# Tuning a nanobody against uroporphyrin-III methyltransferase

A phenylalanine on a helix of bacterial uroporphyrin-III methyltransferase stands out from the largely aliphatic and charged side chains that share its site. Here a nanobody directed at that site is mutated, and each variant is compared with the parent sequence, meaning the best design so far. All structures and binding effects, however plausible, are computed predictions rather than measurements.

Target: MEILEKRIYEKAEKEDGFRILVDRLWPRGMKKEDAHIDLWAKEIAPSNELRKSYHGKEIDFEEFNAKYLKELNENPETEAFLNQIKKHKTITLMTCVKDITISEVPVLKVFLIKKLL

Starting nanobody: QVQLQESGGGLVQPGGSLRLSCAASGFIGSISSMSWVRQAPGEGREWVSSIMIRSGRPYYDDSVKGRFTIARDNVKNTLYLLMDSLKSDDTAVYYCTTVAVNLETLKLRQVWGQGTQVTVSS

In silico complex, binder last:
């Protein structure tokens, strides 16, 4: 399985494979018919409390990483999510976040690598 | 284990151009993207641009879109920021940054270079 990352505002491409939106809230300025997503995994996204703490700079990226991994491991929706995606050759994790590098996406990607690969 | 080293900063006139470089070394397989972030004196850090390593997709803050180009040389493991049409408010220390992962522990660390100074003055 190949795991890619993309901002949702970019053009959808065949190379994206199974397209997964991993934000809890729907992206501002994006109509659902234009998003071309295969799965909106909002239940897997960081909790609002965790997101606010991180964006409010109350915690750094390392603490955010640890807390989000704990949320993923304790989340009853995690197993269903893993089962939905494991059959795909390529998946693309999509977000509206401008700087994907320090978003939830790299944390989720590493979690998926460990669980599925 | 990943180390980043920036270079290419300097003094330029408004409207001028500059190319920043970031050499990445160590366990490069542990990173999936690289970014440029800048910090002007007395201000917070401001994200400038990112590139996804596997896809090559670039992203830009609105303030630099159309003027800056991020690129990566996969052979040299070097990240570039080509800056055109420079303005005085582009004056800052520019940092290369990434998030590196230990796949056994799932520990992620944000890694920073030392920074390179860009000064745009008439």
């Amino acid at each position: 399985m190949e795991i890619l990352e993309k901002r949702i505002y970019e053009k959808a491409e065949k190379e994206d494979g199974f397209r997964i939106l991993v934000d809890r809230l729907w992206p501002r300025g994006m109509k659902k018919e234009d998003a071309h997503i295969d799965l909106w995994a909002k239940e897997i996204a960081p909790s609002n409390e965790l997101r606010k703490s991180y964006h409010g700079k109350e915690i750094d990226f390392e603490e955010f990483n640890a807390k989000y991994l704990k949320e993923l491991n304790e989340n009853p929706e995690t197993e269903a999510f893993l089962n939905q995606i494991k059959k795909h050759k390529t998946i693309t994790l999509m977000t509206c976040v401008k700087d994907i590098t320090i978003s939830e996406v790299p944390v989720l990607k590493v979690f998926l690598i460990k669980k599925l690969l | 284990q990943v180390q980043l080293q920036e270079s290419g900063g300097g003094l330029v006139q408004p409207g001028g151009s500059l190319r920043l470089s970031c050499a990445a070394s160590g366990f490069i397989g542990s990173i999936s993207s690289m970014s440029w972030v800048r910090q002007a004196p007395g201000e917070g850090r401001e994200w400038v641009s990112s590139i996804m390593i596997r896809s090559g997709r670039p992203y830009y803050d609105d303030s630099v879109k159309g003027r800056f180009t991020i690129a990566r040389d996969n052979v040299k493991n070097t990240l570039y920021l080509l800056m055109d049409s420079l303005k005085s408010d582009d004056t800052a220390v520019y940092y290369c940054t990434t998030v590196a992962v230990n796949l056994e522990t799932l520990k992620l660390r944000q890694v920073w270079g030392q920074g390179t100074q860009v000064t745009v003055s008439s």

Numbering runs sequentially along each chain, with no antibody scheme. Initially, the binder's CDR3 loop covers the target's helical patch around Phe61 and Val110. CDR2 reaches the target's strand around Arg7, and joins CDR1 and framework Trp47 against the target's Lys98 to Thr101 loop.

## Variant 1

Q: What happens when Ser35Phe in CDR1 is paired with Arg54Leu in CDR2?

A: The variant is predicted to bind far worse. In the parent sequence, Ser35 hydrogen-bonds to target Thr101, while Arg54 lies against target Leu4 and forms a salt bridge with Glu2. Neither replacement can make those polar bonds, but no reliable complex emerges to show which matters.

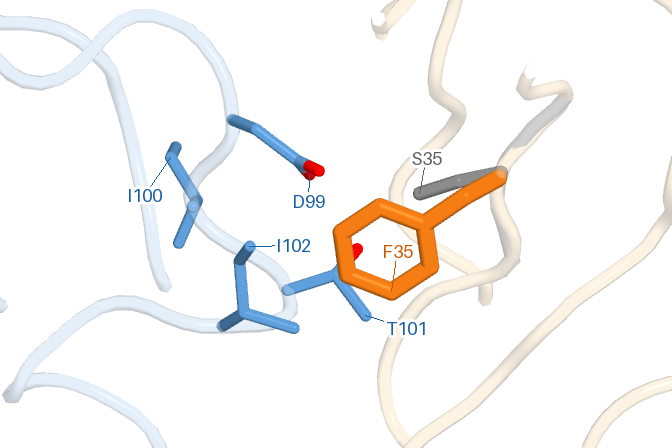
Ser35Phe, overlaid on the parent's pose, with the old side chain gray, the new one orange, and target Asp99, Ile100, Thr101 and Ile102 blue. Throughout, dashed lines are the polar contacts of just the one model drawn; the description keeps to bonds found in a majority of the models.

## Variant 2

Q: How do Arg57Tyr in CDR2 and Leu106Ile in CDR3 affect the design?

A: It is predicted to bind worse. Binder Tyr57 still meets target Glu10 but lacks arginine's salt bridges to Glu10 and Glu13, which may outweigh escaping the like charge of Lys6. Binder Ile106 only grazes target Val110, whereas leucine rests on both Val110 and Lys114. Either loss could be responsible.

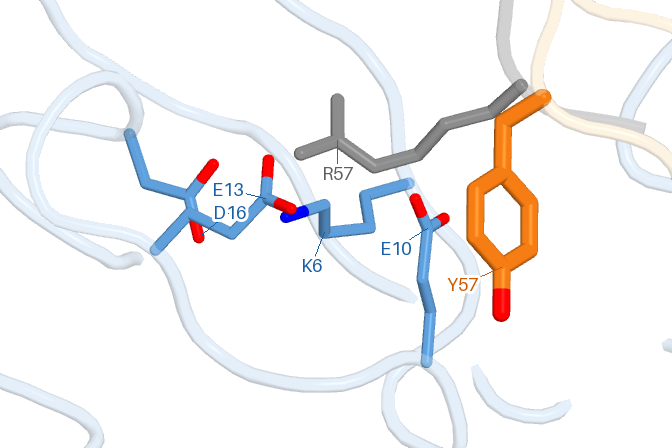
Arg57Tyr beside target Lys6, Glu10, Glu13 and Asp16.

## Variant 3

Q: What follows from Ser33Thr in CDR1 plus Asn102Asp in CDR3?

A: Predicted binding is far worse, and the nanobody cannot be placed with confidence. Binder Ser33 originally just brushes target Thr101, and binder Asn102 has no lasting partner, so the contacts do not explain the drop.

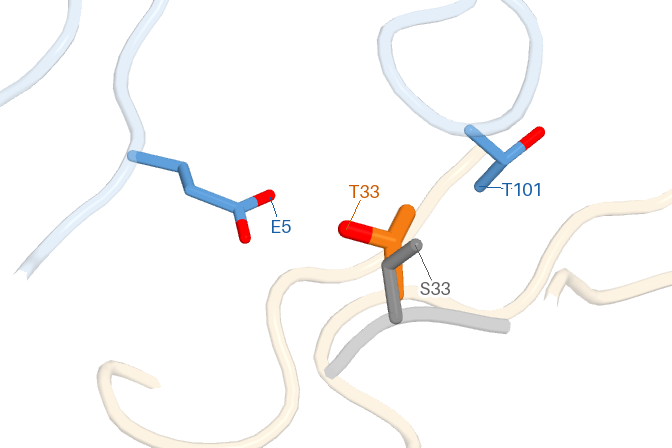
Ser33Thr with target Glu5 and Thr101.

## Variant 4

Q: What does Gly29Ser in CDR1 do on its own?

A: The nanobody is predicted to bind about as well as before, and the mutation is not kept. Neither residue steadily engages the target. A backbone hydrogen bond appears from binder Leu108 to target Asn65, without evident benefit.

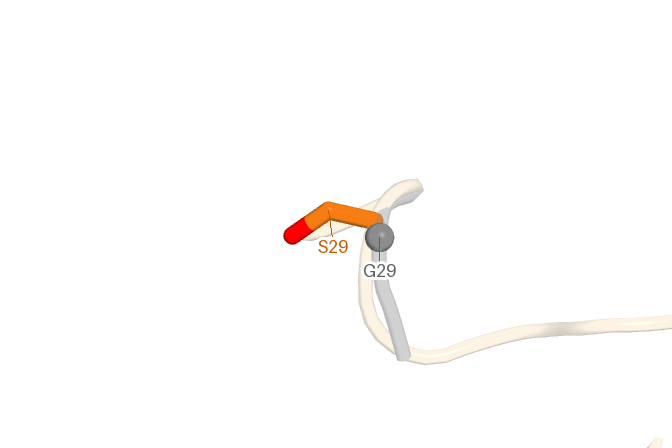
Gly29Ser, with no target residue near enough to draw.

## Variant 5

Q: How does Leu108Asp in CDR3 fare?

A: This variant is predicted to bind far worse. Binder Leu108 nestles among target Phe61, Asn65, Pro106 and Val107, and with aspartate there is no dependable binding arrangement. Burying a carboxylate in this mostly nonpolar patch would probably strip away its water with little compensation.

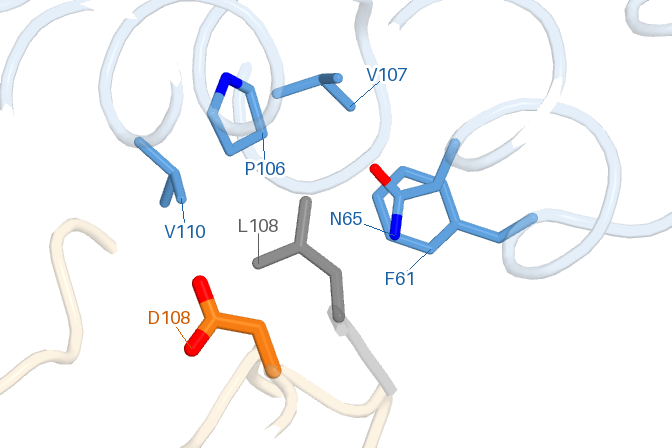
Leu108Asp, overlaid on the parent's pose, among target Phe61, Asn65, Pro106, Val107 and Val110.

## Variant 6

Q: What is the effect of Val101Ala in CDR3?

A: Predicted binding is essentially unchanged, so the parent sequence stays. Alanine keeps only a trace of valine's contact with target Val110. Binder Leu103 now leans on that residue, perhaps making up the difference.

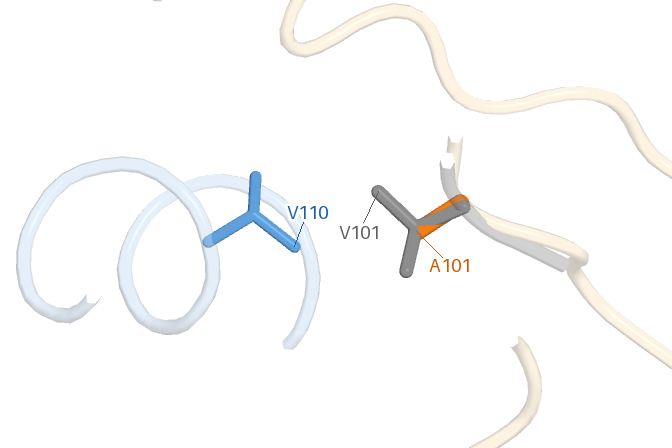
Val101Ala next to target Val110.

## Variant 7

Q: What if CDR2 takes Ser50His, Arg57Tyr and Pro58Tyr together?

A: The result is predicted to bind far worse, with no trustworthy placement. The mutations remove Ser50, which hydrogen-bonds to target Asp99, and Arg57, which pairs with target Glu10 and Glu13. Binder Pro58 has no steady contact but may shape the loop. Their separate effects are unknown.

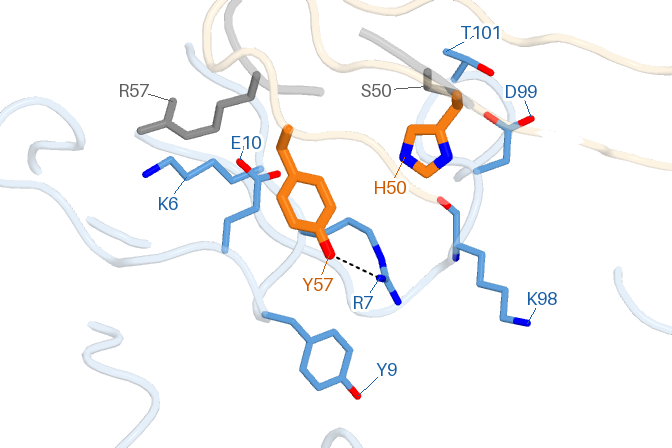
Arg57Tyr and Ser50His near target Lys6, Arg7, Glu10, Lys98 and Asp99.

## Variant 8

Q: How does the design respond to Val99Leu in CDR3?

A: It is predicted to bind far worse. Binder Val99 sits against target Phe61, and leucine leaves the complex poorly defined. Both side chains are hydrophobic, so leucine's extra length or different branching is the likely problem.

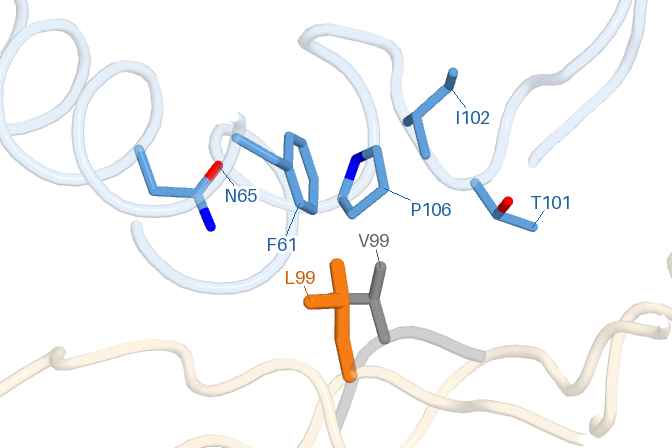
Val99Leu with target Phe61, Asn65, Thr101, Ile102 and Pro106.

## Variant 9

Q: What comes of Arg54Thr in CDR2?

A: The variant is predicted to bind better and becomes the parent sequence. Threonine gives up the salt bridge to target Glu2 but still touches Leu4. Binder Ile31 gains contact with target Pro106 and Lys109, including a backbone hydrogen bond to the lysine, while binder Tyr59 and Val101 lose touch with target Ile100 and Val110, respectively. The shorter side chain may let CDR1 settle closer.

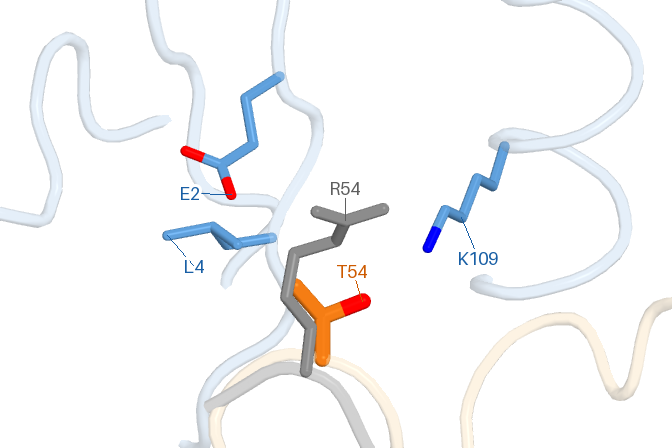
Arg54Thr beside target Glu2, Leu4 and Lys109.

## Variant 10

Q: What do Tyr59Leu in CDR2 and Leu108His in CDR3 do together?

A: They yield a design predicted to bind far worse, with no credible docked position. Leucine cannot reproduce Tyr59's hydrogen bond to the backbone of target Arg7, and histidine brings a polar ring to the patch around target Phe61. Either could account for the decline.

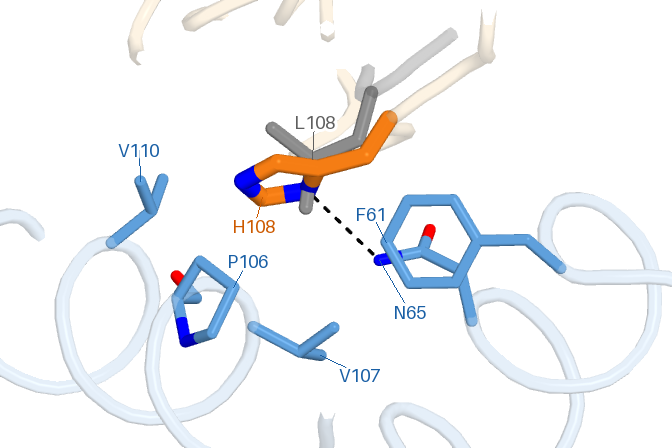
Leu108His among target Phe61, Asn65, Pro106, Val107 and Val110.

## Variant 11

Q: How does Ser32Asp in CDR1 with Lys107Ser in CDR3 compare?

A: This combination is predicted to bind better, and both mutations are carried forward. Binder Ser32 lies against target Glu5, whereas Asp32 forms a salt bridge with target Lys109, and the binder's recent Ile31 contacts disappear. Binder Tyr59 and Val101 recover their lost packing. Position 107 has no steady partner either way, so the new charge pair is a plausible cause, though untested alone.

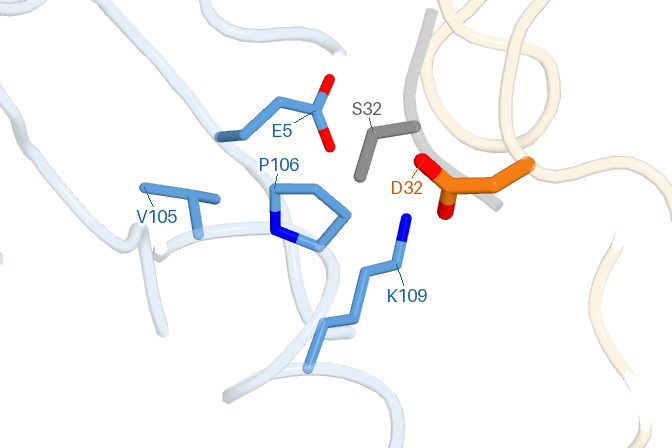
Ser32Asp with target Glu5, Val105, Pro106 and Lys109.

## Variant 12

Q: What results from Ile28Thr in CDR1, Ser50Tyr in CDR2 and Thr105Leu in CDR3?

A: Binding is predicted to be better, and all three enter the parent sequence. By now binder Ser50 only skims target Asp99 and Thr101. Tyrosine stretches along the target's loop from Lys98 to Thr101 and hydrogen-bonds to the backbone of Lys98 and Ile100. The other two positions make no lasting contact before or after, which points toward tyrosine without isolating it.

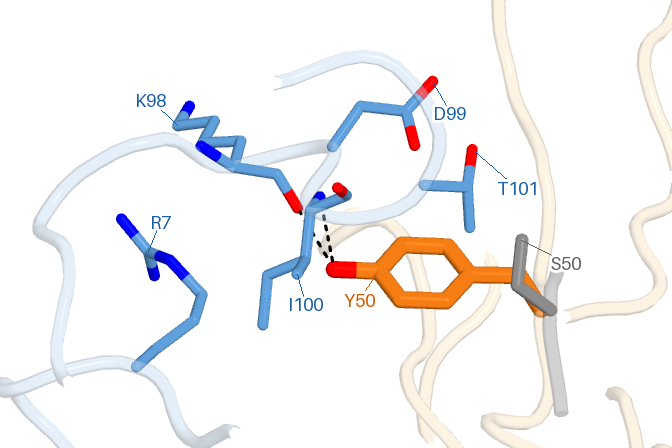
Ser50Tyr alongside target Arg7, Lys98, Asp99, Ile100 and Thr101.

## Variant 13

Q: Where do Ser33Asn in CDR1 and Thr54Gln in CDR2 lead?

A: The nanobody is predicted to bind far worse. Asn33 keeps serine's contact with target Thr101, but Gln54 trades threonine's hydrogen bond to target Lys109 for a glancing touch on Glu2. Binder Tyr50 also loses its hydrogen bonds to the target's backbone, suggesting that the disturbance spreads.

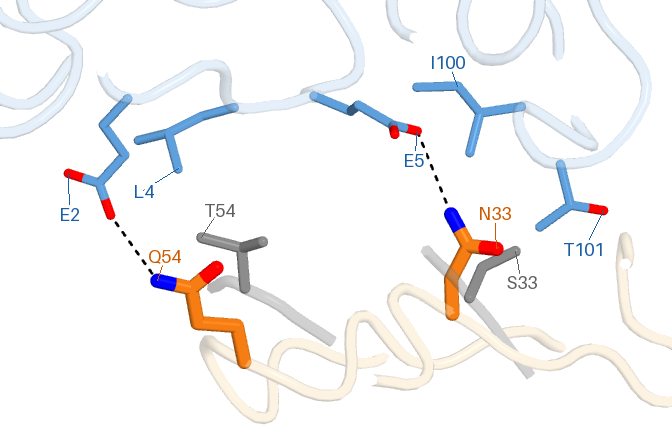
Thr54Gln and Ser33Asn, with the parent overlaid on the new pose, near target Glu2, Leu4, Glu5, Ile100 and Thr101.

## Variant 14

Q: What does Tyr50Val in CDR2 do alone?

A: With valine, the design is predicted to bind worse. Of the target loop residues that tyrosine covers, it reaches only Thr101, and its side chain cannot hydrogen-bond. Binder Tyr59 also shifts its hydrogen bond from the backbone of target Arg7 to that of Glu5. This single mutation supports a role for Tyr50's reach and hydroxyl.

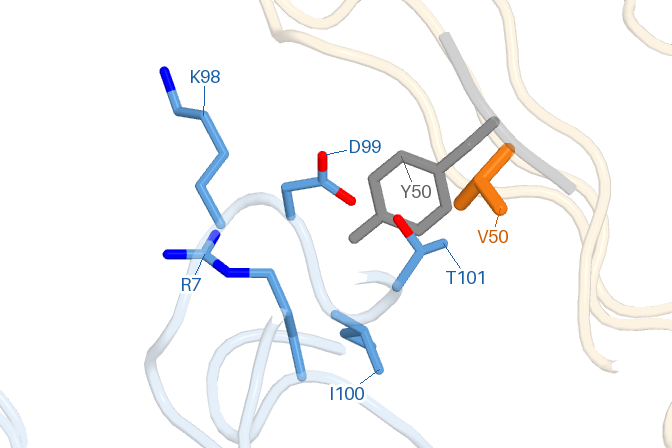
Tyr50Val facing target Arg7, Lys98, Asp99, Ile100 and Thr101.

## Variant 15

Q: How do Asp32Gly in CDR1, Tyr50Asp in CDR2 and Leu103Arg in CDR3 play out?

A: The triple mutant is predicted to bind far worse. Gly32 forfeits the salt bridge to target Lys109, Asp50 replaces tyrosine's loop contacts with a like charge near target Asp99, and Arg103 loses leucine's contact with target Ile113. Each may contribute.

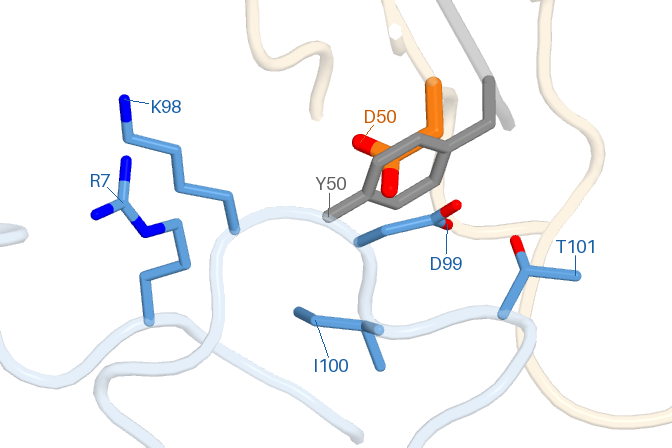
Tyr50Asp near target Arg7, Lys98, Asp99, Ile100 and Thr101.

## Variant 16

Q: What about Ser33Pro and Ser35Thr in CDR1 with Leu106His in CDR3?

A: Far worse binding is predicted, and the nanobody's position becomes uncertain. In the parent sequence, both serines meet target Thr101, Ser35 only lightly, and Leu106 rests against target Lys114. Proline could distort CDR1, or histidine could fit poorly, but the causes cannot be separated.

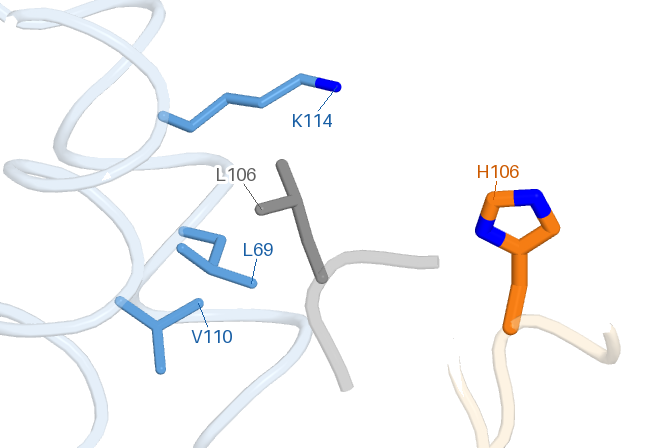
Leu106His, overlaid on the parent's pose, with target Leu69, Val110 and Lys114.

## What this target wants from a binder

The best design overall is variant 12, which is predicted to bind far better than the starting nanobody and has a confidently modelled interface. It carries Ile28Thr, Ser32Asp, Ser50Tyr, Arg54Thr, Thr105Leu and Lys107Ser.

Final nanobody: QVQLQESGGGLVQPGGSLRLSCAASGFTGSIDSMSWVRQAPGEGREWVSYIMITSGRPYYDDSVKGRFTIARDNVKNTLYLLMDSLKSDDTAVYYCTTVAVNLELLSLRQVWGQGTQVTVSS

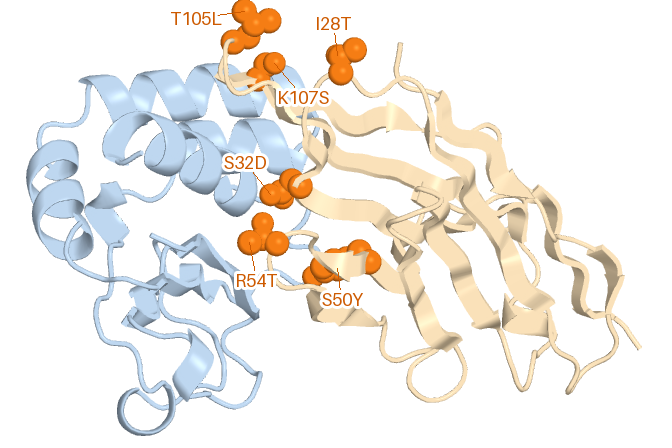
The final complex, with the target pale blue, the binder pale orange, and side chains that differ from the start as orange spheres.

Against the target's helices, the predictions favor well-fitted aliphatic side chains, especially binder Val99 and Leu108 on target Phe61. Binder position 101 is more forgiving, accepting valine or alanine.

Along the target's loop and strand, they favor tyrosines at binder positions 50 and 59, which combine broad contact with hydrogen bonds to the backbone. Target Lys109 is well matched by an acid at binder position 32 and a small polar threonine at 54, while binder Arg57 supplies a positive partner for target Glu13.

The clearest things to avoid in the binder are aspartate at 108, leucine at 99 and valine in place of Tyr50, each predicted to weaken binding by itself. Ser33, Ser35, Arg57, Tyr59 and Leu106 also seem worth keeping, though their replacements appear only alongside other mutations.